Researcher: The target is the toxin HicA from Acidobacteriota: MVPARELIRFLLRHGYRKVRQAGSHLILEHPTRKPLVIPVHAGDLPKGLFLKILKDADFTLEDFRRD

The starting minibinder is: SEEEEEEAIERALRRILSPREFAVVKRYPDAGREYVNMERIKGSSPRMRRFFRRFVRELARALEIEDPEEREVRIIELEAKLAEELKEEAAS

Predicted complex (target, then binder):
């Protein structure tokens, strides 16, 4: 489980921007990377979803842990 | 028309918000619209009105955060909390 806020902060620091938020679903875009949809609920993201979002964004788990 | 709907939403928000609170929420029109739409469906609720005003005050405080990434994360969290509360109210 990973806090959603930590993943979001990482993505914003790496060039992602909020395009809109449809309730608890956050839509992020990047100039050269894949757009993302992130569920923003109280609590943590399941590890599988967290890893999928990182992979979709072209980051490794090592990239996230190093930052 | 879309313009008439936007004006109706703004009139509704002005009835429950101070001018300062309205200026804050105007920067986040989706939140104001979602609240007004919930109120149209479920009717007026003092509890939800107080919750929405608290959300606006917390949003005003979040806008003072200097770190832009932390500021954005806090705003994202606040909008998610509002959306969850509105959904629960609509379902009750």
């Amino acid at each position: 489980m990973v806090p959603a806020r930590e993943l979001i902060r990482f993505l914003l620091r790496h060039g992602y921007r909020k395009v809109r938020q449809a309730g608890s679903h956050l839509i992020l875009e990047h100039p050269t990377r894949k757009p993302l949809v992130i569920p923003v609920h109280a609590g943590d993201l399941p590890k599988g979803l967290f890893l999928k979002i990182l992979k979709d964004a072209d980051f490794t788990l090592e990239d996230f842990r190093r930052d | 028309s879309e313009e008439e709907e936007e004006e109706a939403i703004e009139r509704a928000l002005r009835r429950i918000l101070s001018p300062r609170e309205f200026a804050v929420v105007k920067r986040y029109p989706d939140a104001g619209r979602e609240y007004v739409n919930m109120e149209r469906i479920k009717g007026s609720s003092p509890r939800m009105r107080r919750f929405f005003r608290r959300f606006v005050r917390e949003l005003a405080r979040a806008l003072e955060i200097e770190d832009p990434e932390e500021r954005e994360v806090r705003i994202i969290e606040l909008e998610a909390k509002l959306a969850e509360e509105l959904k629960e109210e609509a379902a009750s």

Modeller: All structures and outcomes here come from computational prediction, not from experiment.

Researcher: Is binding impaired by E69Q+E79A+A80E+E84K?

Modeller: Yes, severely, in the prediction. No reliable pose emerges. In the template, the starting design, Glu69 rests against the target's Leu12 and Arg13, Glu79 pairs with its Lys18, Ala80 lies against its Ser24 and Val40, and Glu84 only grazes the surface. Removing acids beside basic residues could hurt, as could crowding position 80.

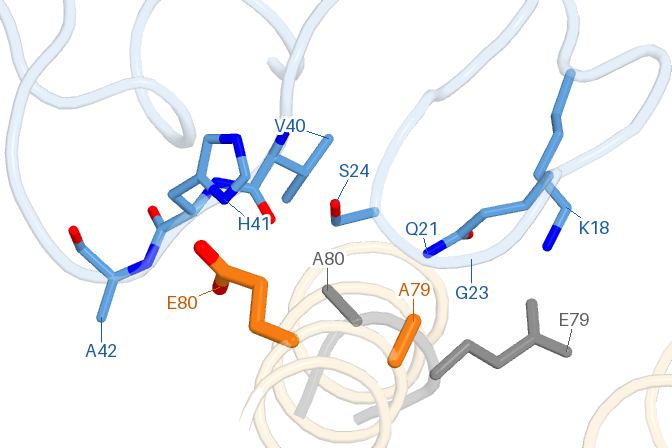
A80E and E79A overlaid on the earlier pose near target Lys18, Ser24 and Val40, with old side chains gray, new ones orange and target residues blue. Here and below, any dashes link polar atoms that lie close in one sampled model; the text counts only contacts that most of the models share.

Researcher: Would the E70L+I76V variant hurt the binder's grip?

Modeller: Yes, predicted binding weakens sharply, leaving no dependable pose. Glu70 forms salt bridges with the target's Arg5 and Arg9, which leucine cannot make. Ile76 nestles among the target's Ile8, Lys18, Gln21, Leu26 and Val40, and the shorter valine may underfill that largely hydrophobic site.

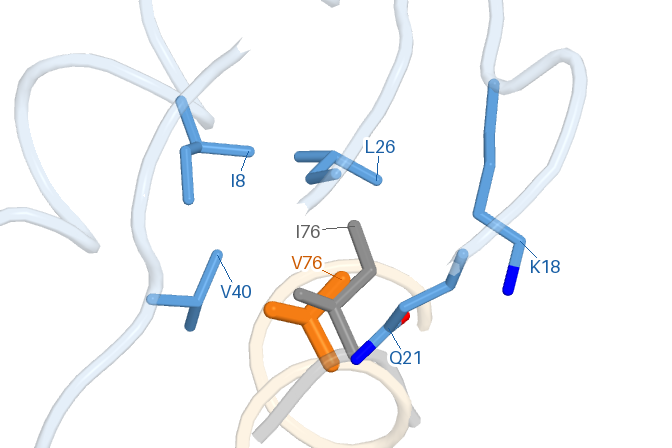
I76V overlaid on the earlier pose among target Ile8, Leu26 and Val40.

Researcher: How would binding shift with E72Q+A80L?

Modeller: It would likely weaken greatly, and the binder finds no convincing placement. Glu72 touches the target's Leu12 and pairs with its Lys18. Glutamine keeps the shape but loses the charge, while leucine may be too bulky for Ala80's spot.

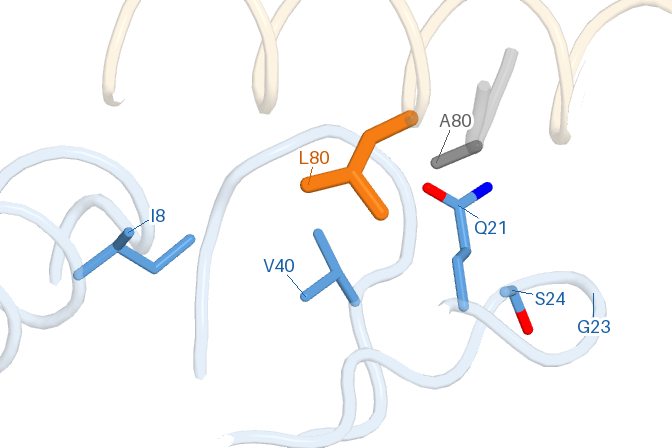
A80L beside target Ser24 and Val40.

Researcher: In which direction does I76L+E77Q push binding?

Modeller: Steeply downward, by prediction, with no trustworthy pose. Leucine branches differently from Ile76 and may fit its site poorly. Glutamine gives up Glu77's salt bridge to the target's Arg5. Either conservative change could be responsible.

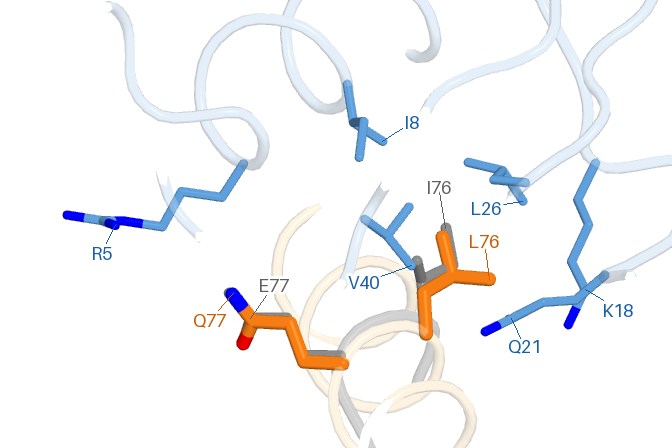
I76L and E77Q near target Arg5, Ile8 and Leu26.

Researcher: Is binding impaired by E7R+E79T?

Modeller: Not at all; predicted binding is enhanced, and this becomes the template. Position 7 has no stable target contact before or after. Thr79 still leans on the target's Gln21 but loses the Lys18 salt bridge, so that pairing seems dispensable. Elsewhere, the binder's Asp30 now meets target Arg20 and Gln21, and its Glu84 hydrogen-bonds to target Ser24. These additions may explain the gain, though neither substitution is tested alone.

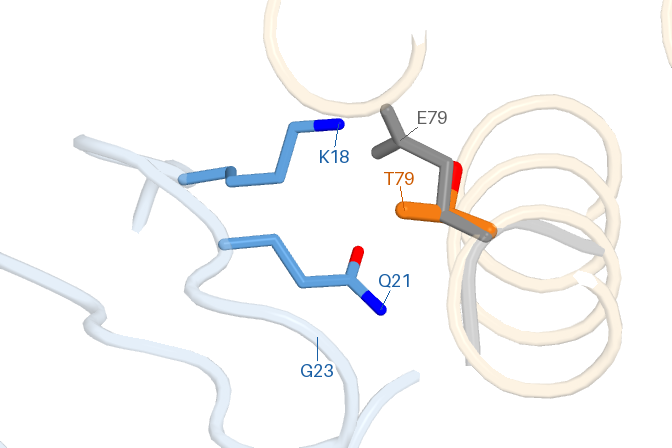
E79T beside target Lys18 and Gln21.

Researcher: Would D30F+E69W loosen the binder's hold?

Modeller: Yes, the predicted loss is large, and the pose becomes uncertain. Phenylalanine cannot reproduce Asp30's hydrogen bond to the backbone of target Gln21. Tryptophan puts a large neutral ring where Glu69 suits the positive surroundings of target Arg13.

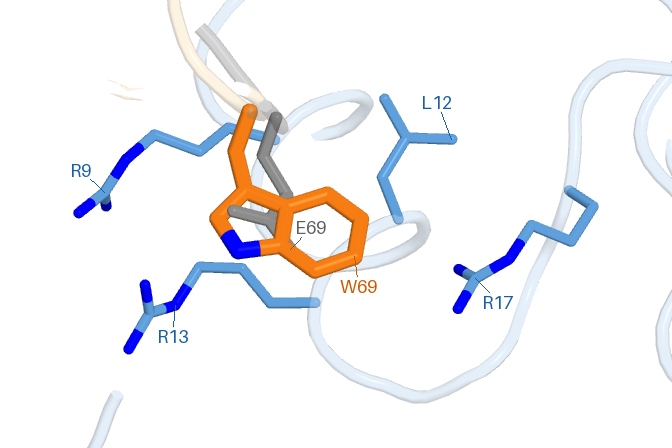
E69W near target Leu12 and Arg13.

Researcher: What happens to binding if the binder takes on A23S+I76Y+A80Q+A83L?

Modeller: It would probably weaken a great deal, and the binder docks differently. Tyr76 leaves the Ile76 site for the target's Leu49, Lys52, Ile53 and Asp56. Gln80 hydrogen-bonds to the target backbone at Pro35 and Val37, and Leu83 trades target Gly23 for Val37. The binder's position 23 stays out of contact. The larger side chains plausibly no longer fit the original site.

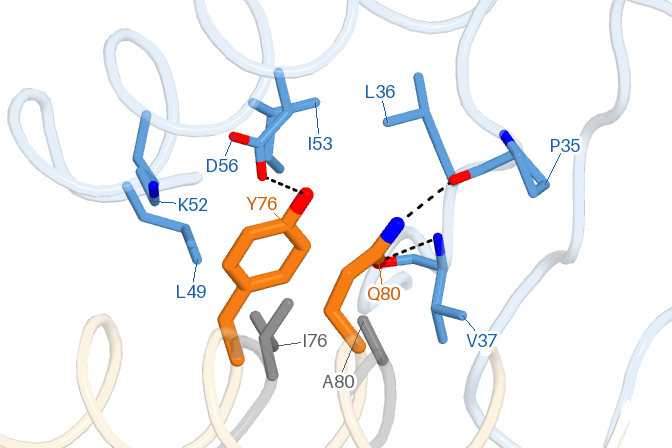
I76Y and A80Q near target Pro35, Val37 and Asp56, with the old binder overlaid on the new pose.

Researcher: Which way does I76Y+E77W move binding?

Modeller: Far downward in the prediction, with no credible pose. Tyrosine may overfill the site that holds Ile76, and tryptophan removes Glu77's charge pairing with target Arg5.

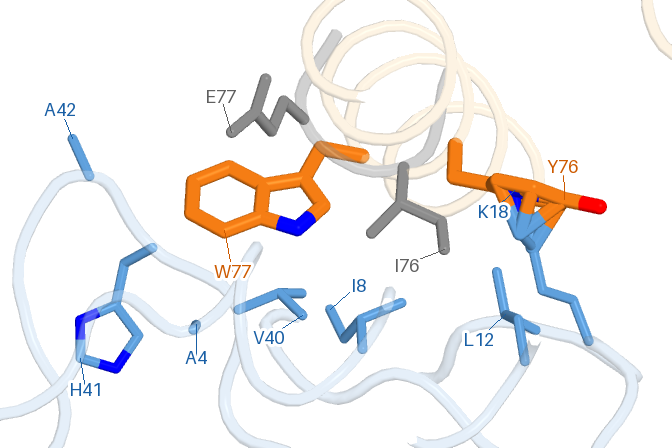
I76Y and E77W near target Ile8, Leu12 and Val40.

Researcher: Does V36L+M38A impair binding?

Modeller: No, it is predicted to enhance it, and both substitutions join the template. Neither binder position touches the target consistently, before or after, and the binder's Ala80 and Glu84 actually loosen their contacts with target Ser24. The contacts don't explain the gain; a change within the binder's own fold is one possibility.

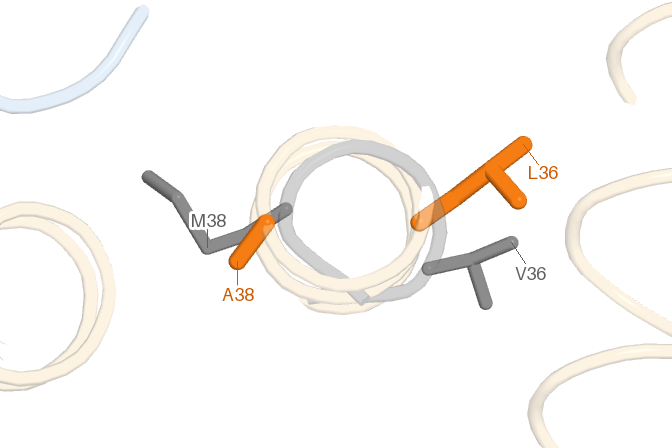
V36L and M38A, with no target residue close enough to draw.

Researcher: Would E6R+R49E hurt the grip?

Modeller: No, predicted binding holds about steady, and the template stays as it is. Both charge reversals fall at binder positions without lasting target contact, which probably explains why they matter so little.

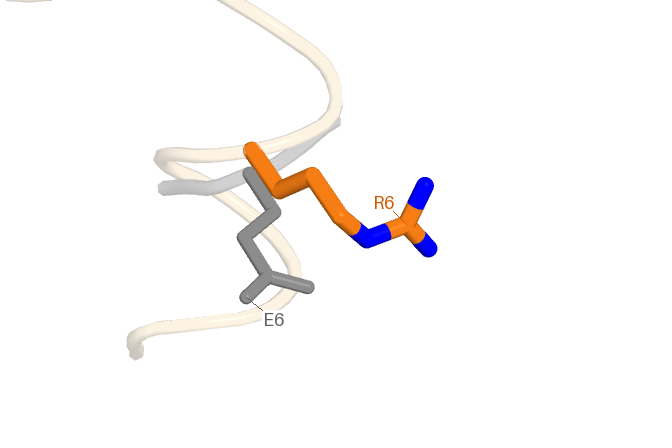
E6R, with no target residue close enough to draw.

Researcher: How would binding respond to E69D+E72D+E77M+A80G?

Modeller: It would likely weaken. Asp69 keeps its contacts with target Leu12 and Arg13, but Asp72, shorter than glutamate, loses the Lys18 salt bridge and only brushes Leu12. Met77 still lies against target Arg5 without pairing charges, and Gly80 makes only faint contact, as Ala80 does in this template. The binder's Glu34 gains contact with target Gly23, but Glu70 loses its bridge to target Arg5 and Ile76 eases off target Gln21. The lost salt bridges are a plausible cause.

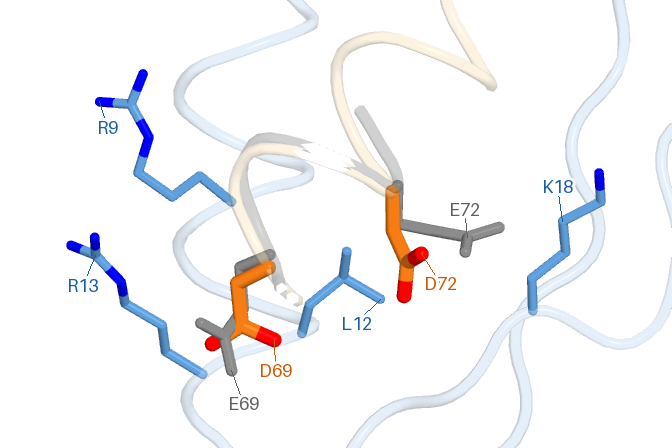
E69D and E72D near target Leu12, Arg13 and Lys18.

Researcher: Where does E72A+E77D+A80M+A83V push binding?

Modeller: Sharply downward, as modelled, with no settled pose. Ala72 cannot pair with target Lys18, and Asp77 may fall short of target Arg5. Met80 and Val83 add bulk where alanines lie close to the target's loop at Gly23 and Ser24.

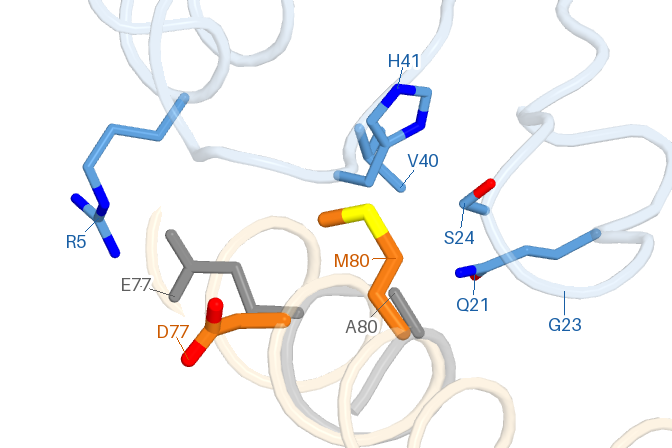
A80M and E77D overlaid on the earlier pose near target Arg5, Ser24 and Val40.

Researcher: Is binding impaired by E34Q+E72D?

Modeller: Yes, heavily, according to the prediction. Glu34 accepts a hydrogen bond from the backbone of target Gly23, whereas Gln34 scarcely reaches that residue. Asp72 again loses the salt bridge to target Lys18 and most of its contact with Leu12, suggesting that position 72 needs length as well as charge.

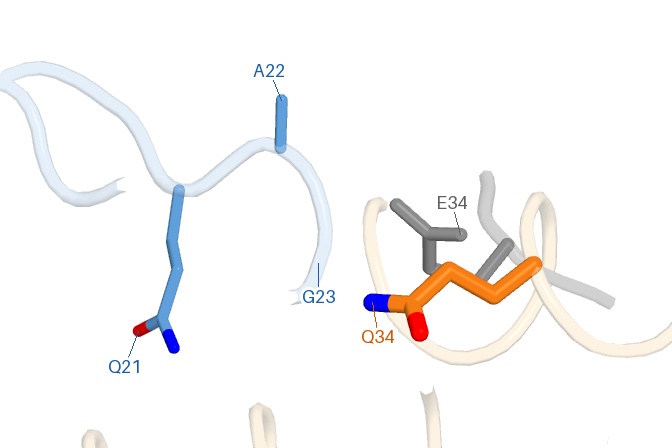
E34Q beside target Ala22 and Gly23.

Researcher: Would the E34D+A83V variant weaken the grip?

Modeller: Yes, it is expected to weaken greatly. Asp34 loses the hydrogen bond to target Gly23 and has no stable contact, while Val83 sits against Gly23 as alanine does. The binder's Glu72 gains contact with target Lys18, and Glu84 hydrogen-bonds to the backbone of target Ala42, but these apparently don't compensate.

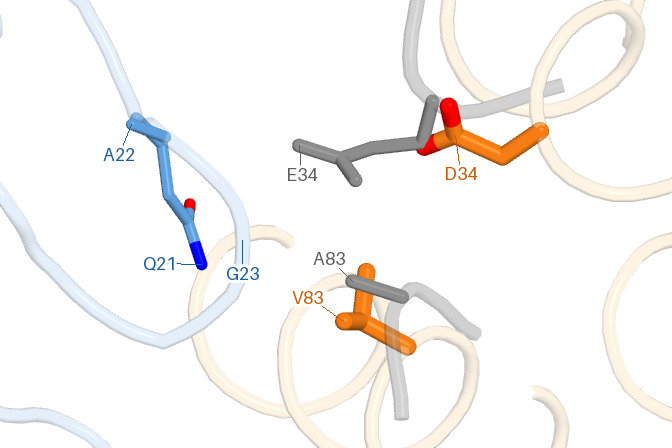
E34D and A83V near target Ala22 and Gly23.

Researcher: How would binding shift with V24L+E34D+A83G+E88R?

Modeller: It would probably strengthen, and this variant becomes the template. This time Asp34 keeps the hydrogen bond to target Gly23, so aspartate can work there. Gly83 only skims Gly23, and may let that loop approach more closely than valine does. The binder's positions 24 and 88 stay out of contact, though they could contribute indirectly. Its Glu84 regains the hydrogen bond to target Ser24, while Asp67 loses a salt bridge to target Arg13 and Ile76 loses some contact with target Gln21. No single substitution can take the credit.

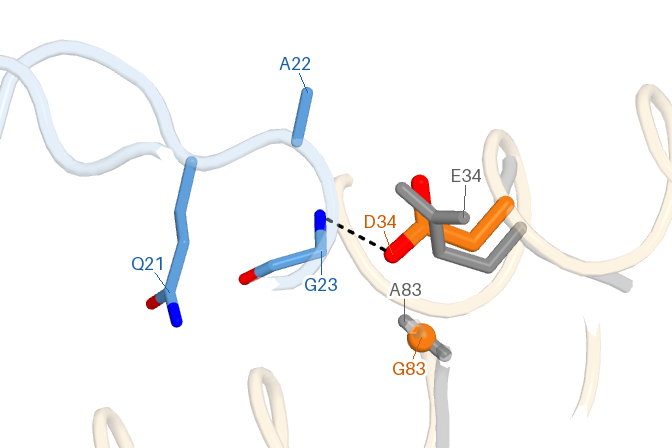
E34D and A83G near target Ala22 and Gly23.

Researcher: In which direction does D30L+E70K push binding?

Modeller: Strongly downward, in the prediction, and no reliable pose remains. In this template Asp30 pairs with target Lys18 as well as bonding to the Gln21 backbone, and leucine can do neither. Lys70 puts a positive charge opposite target Arg5 and Arg9, likely turning attraction into repulsion.

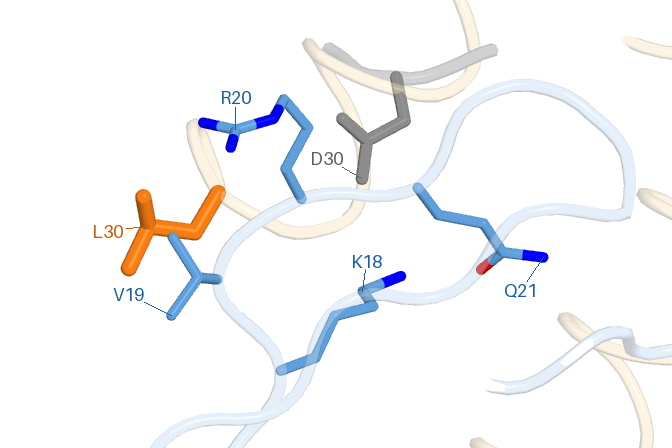
D30L overlaid on the earlier pose near target Lys18, Arg20 and Gln21.

Researcher: Which design comes out best overall?

Modeller: The one carrying E7R+V24L+E34D+V36L+M38A+E79T+A83G+E88R. Its predicted binding is far better than the starting design's, and its interface is modelled with confidence.

Its sequence is: SEEEEERAIERALRRILSPREFALVKRYPDAGRDYLNAERIKGSSPRMRRFFRRFVRELARALEIEDPEEREVRIIELTAKLGEELKREAAS

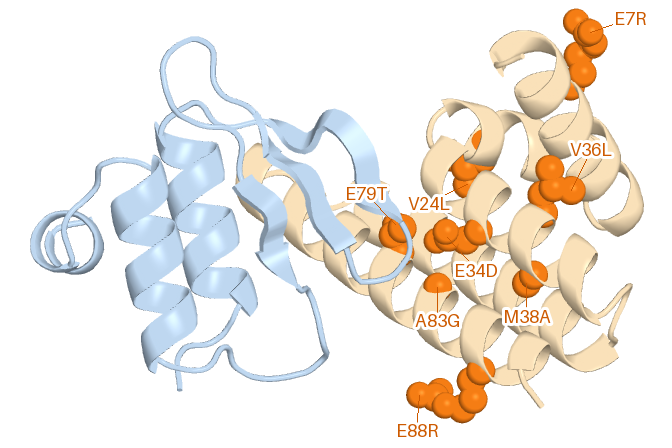
The whole final complex, with the target pale blue, the binder pale orange and side chains that differ from the start as orange spheres.

Researcher: What does this target want from a binder?

Modeller: The predictions favor a helix with a snug hydrophobic centre and acidic edges. At the centre, the binder's Val73 lies against target Arg5, Ile8 and Arg9, and Ile76 fits among target Ile8, Leu26 and Val40. Around them, Glu69 meets target Leu12 and Arg13, Glu70 pairs with Arg5 and Arg9, Glu72 with Lys18, and Glu77 with Arg5.

Along the target's stretch from Arg20 to Ser24, the predictions favor small binder residues, namely Thr79, Ala80 and Gly83, and hydrogen-bond acceptors: Asp30 for the target's Gln21 backbone, aspartate or glutamate at 34 for its Gly23 backbone, and Glu84 for its Ser24.

They argue against replacing Ile76, adding bulk at 80 or 83, shortening Glu72, and neutralizing or reversing the acids at 30, 69, 70, 72 and 77. Because substitutions always come in groups, each of these preferences is an inference.